The target was a cupin domain-containing protein from bacteria, with the sequence: MKKAVIFLCLLAGTLAAQEARVTPLLSKDLPDLPGKEGRMIIVNYPPGGSTAVHRHNADVFVYVMEGSVVMQVKGGKQMTLTAGQSFYEAPGDIHLVSKNASTTAPAKFVVFFVTDKGAPISTPVK

The starting nanobody, numbered sequentially along its chain, was: EVQLVESGGGLVQPGGSLRLSCAASGSISGIRLMAWYRQAPGKGRELVAGIWSDGGTDYADSVKGRFTISRDNAKNTLYLQMNSLRPEDTAVYYCAFVKSRWGGWLGLLYWGQGTLVTVSS

Every structure and binding outcome described here was computed rather than measured.

In the first round, the Trp102→Gly + Trp105→Tyr mutations compromised predicted affinity for the target. In the binder's CDR3, Trp102 had rested against target Pro124. Trp105 had filled a pocket lined by target Val22, Ile41, Val43, Thr51, His54, His56 and Val111, with a hydrogen bond to Thr51. The variant could not be placed with confidence. Lost aromatic surface was a plausible cause, although neither mutation could be blamed individually.

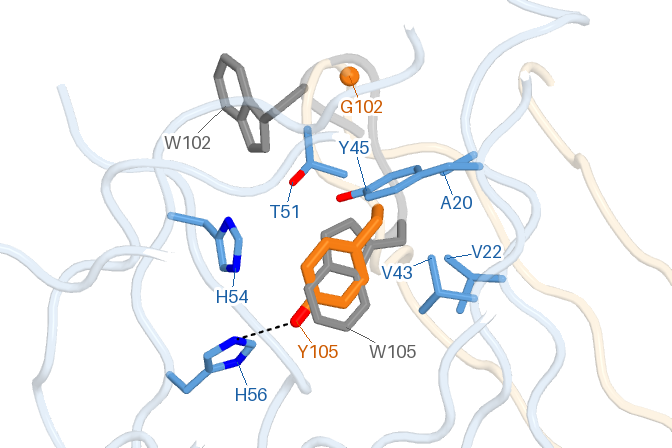
Trp102→Gly + Trp105→Tyr near target Val43, Thr51, His54 and His56, with old side chains gray, new ones orange and target residues blue. In every panel, a dashed line is a polar contact in that particular model; a bond that most other predictions lack is treated as absent in the text.

The Leu33→Asn variant of round two was predicted to bind less strongly than the running best, still the starting design. Leu33, in CDR1, had lain against target Thr23, and with asparagine no reliable binding mode emerged. A polar amide was probably a poor substitute for leucine's nonpolar packing.

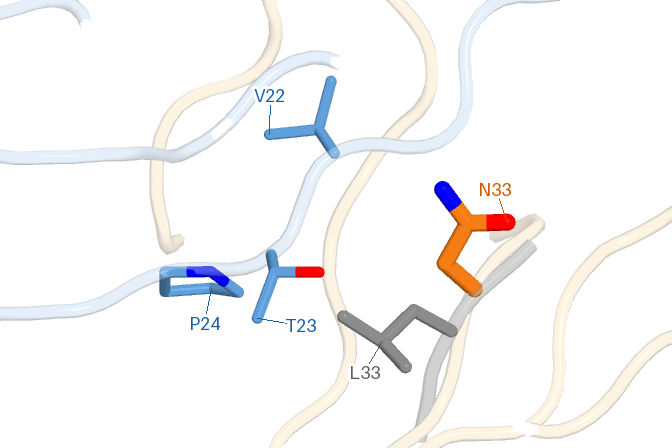
Leu33→Asn beside target Val22, Thr23 and Pro24.

In round three, the binder with Gly104→Ser roughly matched the running best in predicted affinity. This CDR3 glycine had grazed target Thr51, and serine merely brushed target Ser122. Trading one marginal contact for another apparently mattered little, and the glycine stayed.

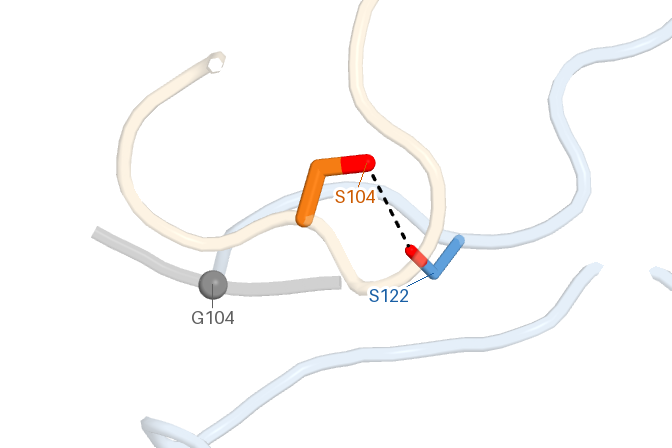
Gly104→Ser near target Ser122, with the old binder laid onto the new pose.

Round four, Arg32→Trp + Trp105→Gln, gave what was predicted to be a worse binder. Arg32 in CDR1 had formed a salt bridge with target Glu19 and a hydrogen bond to the backbone of target Ala20. Tryptophan lacked that charge, while glutamine offered the pocket at binder position 105 much less nonpolar surface. Either loss might have explained why no convincing complex was found.

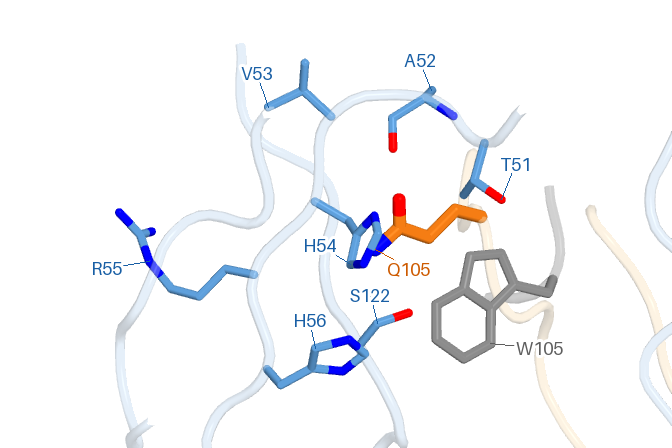
Trp105→Gln near target Thr51, His54 and His56, with the variant laid onto the earlier design's pose.

Introducing Arg32→Gly + Asp54→Asn in round five decreased the binder's computed affinity. Asp54 in CDR2 had paired with target Arg21, as binder Arg32 had with target Glu19. With these binder charges gone, the placement became uncertain, suggesting that at least one of the salt bridges mattered.

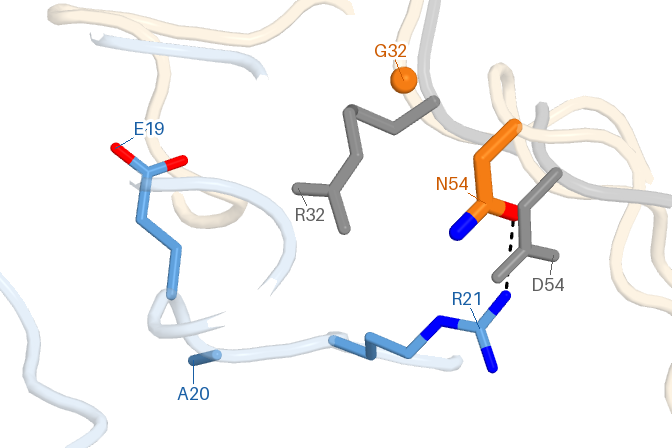
Arg32→Gly + Asp54→Asn with target Glu19, Ala20 and Arg21.

As a result of Trp52→Leu in round six, predicted affinity decreased. The CDR2 tryptophan had lain across target Arg21 and Val22, whereas the variant had no well-defined fit. Leucine was still hydrophobic, but presumably could not replace the broad, flat ring against the arginine.

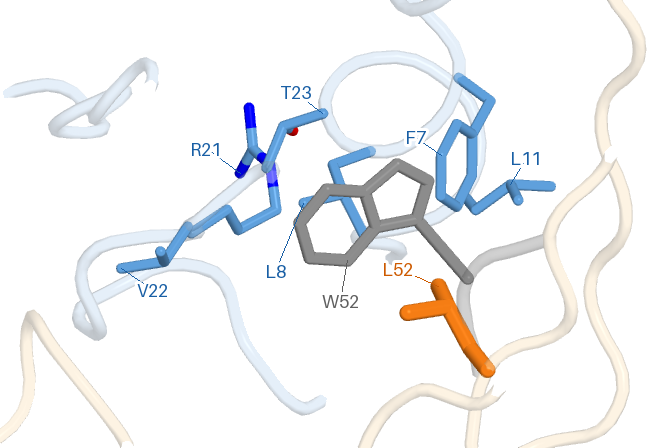
Trp52→Leu with target residues including Arg21, Val22 and Thr23.

The Trp105→Leu mutation of round seven compromised modelled affinity. None of the tryptophan's pocket contacts could be confirmed for leucine, because the variant's position was unresolved. This mutation isolated position 105 and implied that a smaller aliphatic group, unable to hydrogen-bond to target Thr51, was insufficient in the starting design.

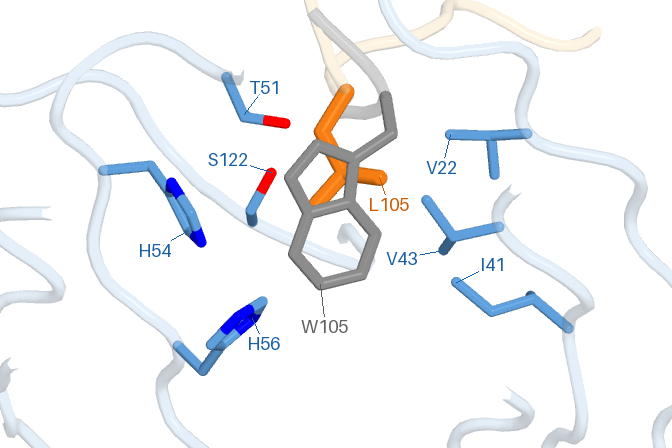
Trp105→Leu among target Val22, Ile41, Val43, Thr51, His54 and His56.

In round eight, the Gly56→Asp variant was predicted to bind more strongly than the running best. Gly56 in CDR2 had made no consistent contact, but aspartate formed a salt bridge with target Arg21, already the partner of binder Asp54. An arginine can engage more than one carboxylate, which probably explained the gain. Asp56 was carried forward.

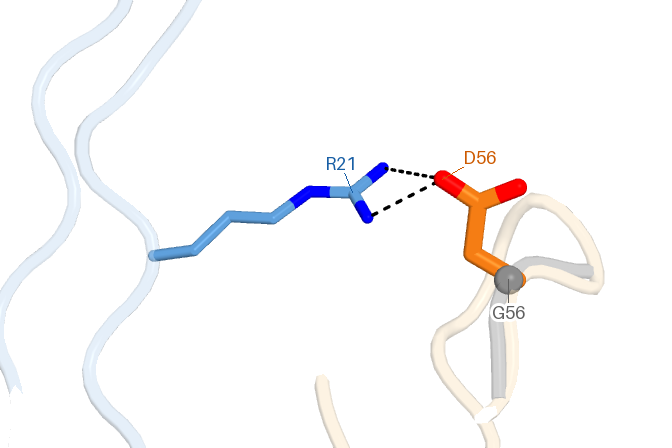
Gly56→Asp beside target Arg21.

The binder with Trp52→Phe, in round nine, underperformed the new running best by a wide predicted margin. Where tryptophan had covered target Arg21 and Val22, the smaller ring yielded no dependable arrangement. Aromatic character alone seemed inadequate in this background.

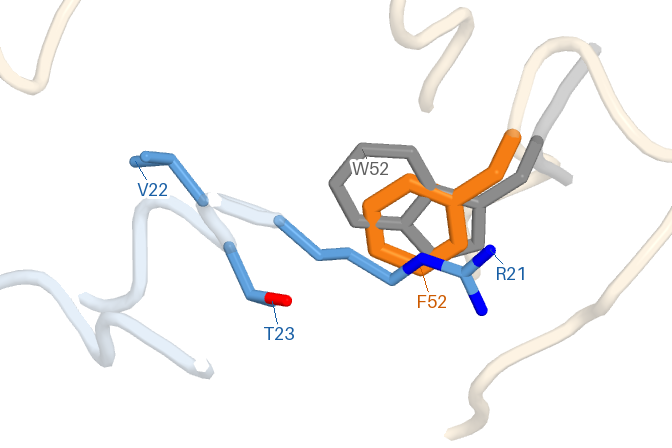
Trp52→Phe with target Arg21, Val22 and Thr23.

Round ten, Trp52→Phe + Leu109→Glu, produced a binder expected to be better than the running best. Leu109 in CDR3 had lacked a stable partner, whereas glutamate formed a salt bridge with target Arg39. Phe52 still lay against target Arg21, though no longer against Val22, and binder Leu106 gained contact with target Ile41. Since Trp52→Phe alone had been so damaging, the benefit appeared to come from Glu109, perhaps by anchoring the binder enough to accommodate the smaller ring. Both mutations were kept.

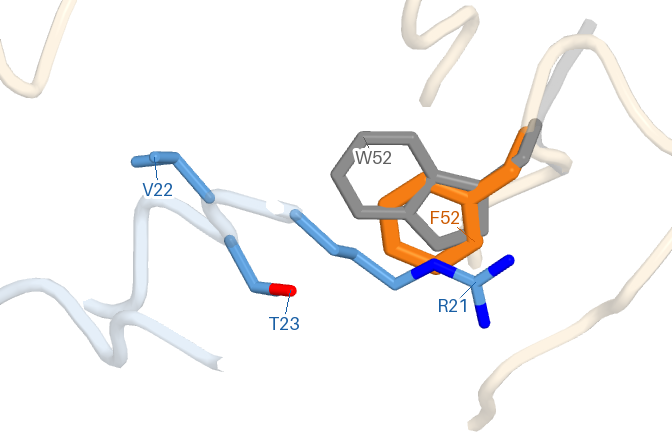
The Trp52→Phe part of the paired mutation, with target Arg21, Val22 and Thr23.

Introducing Arg32→Tyr + Glu109→Leu in round eleven greatly decreased predicted affinity. Arg32 had by then only skimmed target Glu19, while Glu109 had held the bridge to target Arg39. The variant found no assured position. Losing that bridge was a likely cause, although the tyrosine could also have contributed.

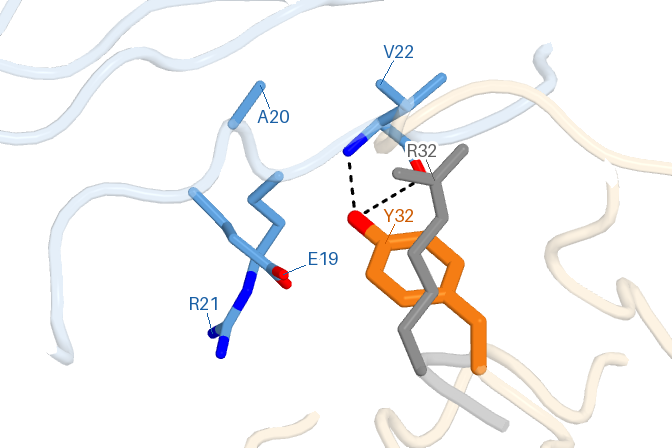
Arg32→Tyr near target Glu19, Ala20, Arg21 and Val22.

As a result of Glu109→Arg in round twelve, computed affinity fell steeply. A positive side chain replaced the acidic partner of target Arg39, and the complex could no longer be modelled reliably. Attraction had presumably given way to repulsion.

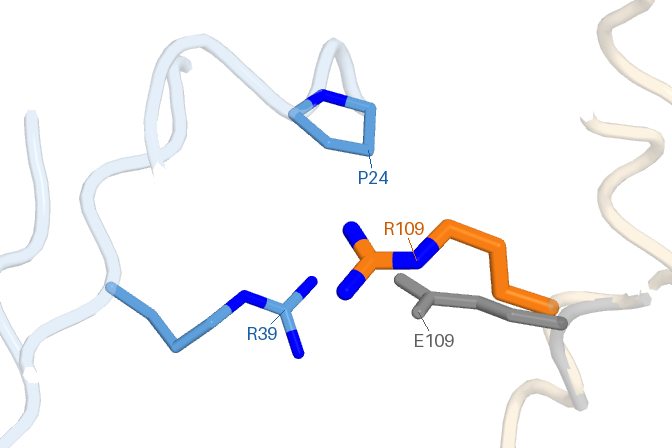
Glu109→Arg near target Pro24 and Arg39, with the variant laid onto the earlier design's pose.

The Asp58→Val mutation of round thirteen boosted predicted affinity. Both side chains at this CDR2 position made only glancing contact with target Thr23, so the contacts did not explain the gain. Removing an unpaired charge from the rim may have lowered the cost of shedding water. Val58 joined the running best.

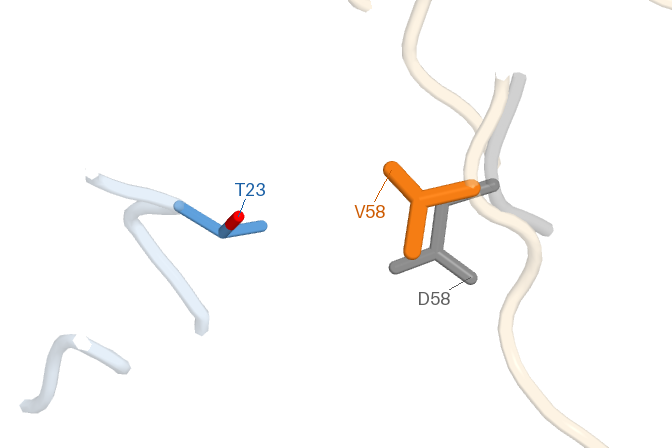
Asp58→Val beside target Thr23.

In round fourteen, the Ser100→Met + Leu106→Met variant was modelled as binding more strongly than the running best. Within CDR3, position 100 only brushed target Glu19 before and after. Met106 retained leucine's packing against target Pro24, Ile41 and Ile121 but gave up Val22. Flexible methionine might have fitted this nonpolar patch more comfortably, but the contacts offered no clear reason and neither mutation was tested alone. Both were carried forward.

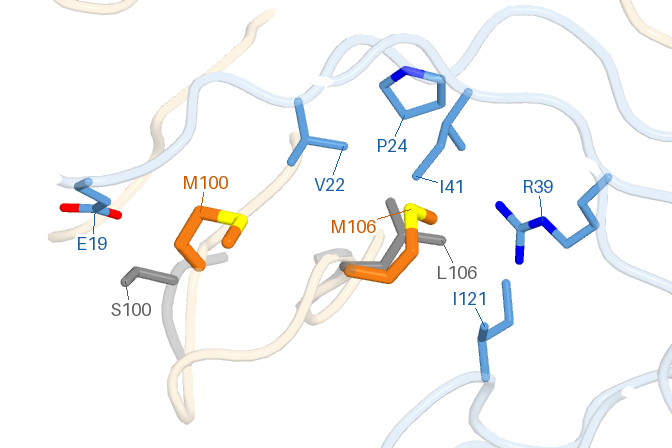
Ser100→Met + Leu106→Met with target Glu19, Val22, Pro24, Ile41 and Ile121.

The binder with Trp102→Pro + Trp105→Tyr, in round fifteen, approximately matched the running best in computed affinity. Trp105 had by this stage reached target Val62, Met71, His95, Phe109 and Phe113 within its pocket, with a hydrogen bond to target Tyr45. Tyrosine instead lay against only target Thr51 and Pro124. Pro102 made no lasting contact, and binder Met106 lost target Ile41. The contacts did not explain why so much packing could be spared, though gains elsewhere may have reduced reliance on the pocket. Neither mutation was adopted.

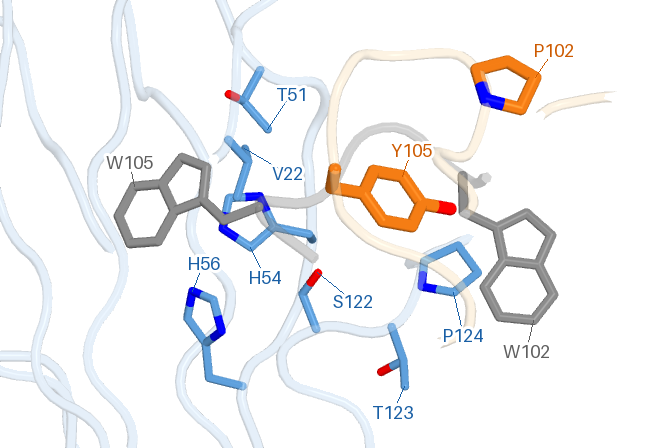
Trp102→Pro + Trp105→Tyr with target Thr51, His54, His56 and Pro124.

Round sixteen, Trp102→Pro alone, was predicted to be a roughly neutral change. The contact with target Pro124 disappeared, binder Trp105 exchanged target His95 for Val22, and binder Met106 again lost target Ile41. The ring at position 102 therefore seemed dispensable in this background, but the running best was left as it was.

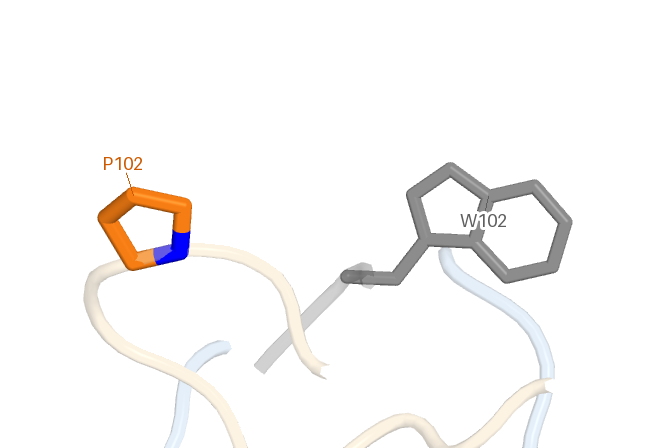
Trp102→Pro, with the old binder laid onto the new pose and no target residue close enough to draw.

Introducing Leu33→Val + Asp54→Ser in round seventeen sharply decreased predicted affinity. Leu33 had been in light contact with target Val22 and Pro24, and Asp54 had bridged to target Arg21. No trustworthy complex emerged. The lost charge was an obvious suspect, but position 33 had also been sensitive in round two, so the cause remained open.

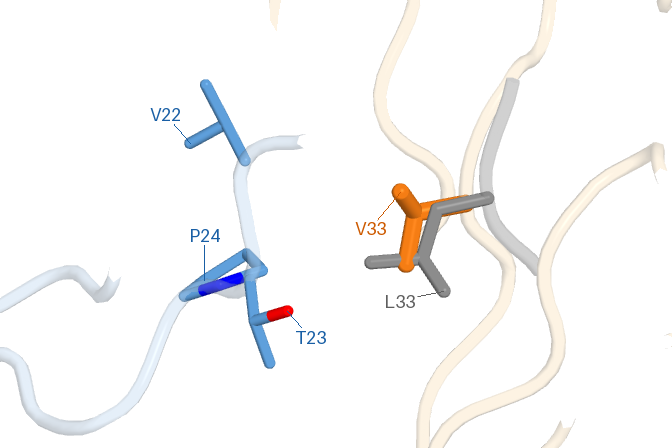
Leu33→Val beside target Val22, Thr23 and Pro24.

The best design overall came from round fourteen and carried Trp52→Phe + Gly56→Asp + Asp58→Val + Ser100→Met + Leu106→Met + Leu109→Glu. It had a confidently modelled interface and was predicted to bind far better than the starting nanobody. Its sequence was: EVQLVESGGGLVQPGGSLRLSCAASGSISGIRLMAWYRQAPGKGRELVAGIFSDGDTVYADSVKGRFTISRDNAKNTLYLQMNSLRPEDTAVYYCAFVKMRWGGWMGLEYWGQGTLVTVSS

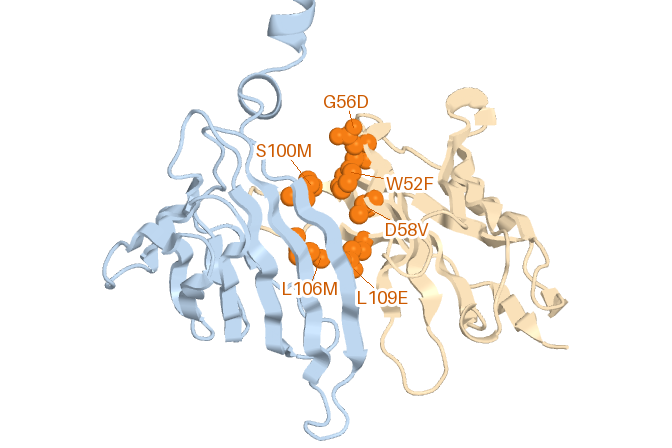
The whole final complex, with the target pale blue, the binder pale orange and side chains that differ from the start as orange spheres.

Taken together, the predictions favored acidic binder residues facing the target's arginines: Asp54 and Asp56 at Arg21, and Glu109 at Arg39. Binder Arg32 supplied the opposite charge for target Glu19. The framework, never mutated, held a target strand through backbone hydrogen bonds, with binder Tyr37, Arg45 and Leu47 meeting target Pro24, Ser27 and Leu25 respectively.

For packing, the predictions favored an aromatic ring at binder position 52, with phenylalanine succeeding only alongside Glu109. They also favored leucine at 33, valine over aspartate at 58, and methionines at 100 and 106 as a pair. Trp105 occupied the target's largely hydrophobic pocket, although the improved binder tolerated tyrosine there together with proline at 102. The changes to avoid were a positive charge at 109, leucine at 52 or 105, asparagine at 33, and combinations that removed the charges at 32, 54 or 109.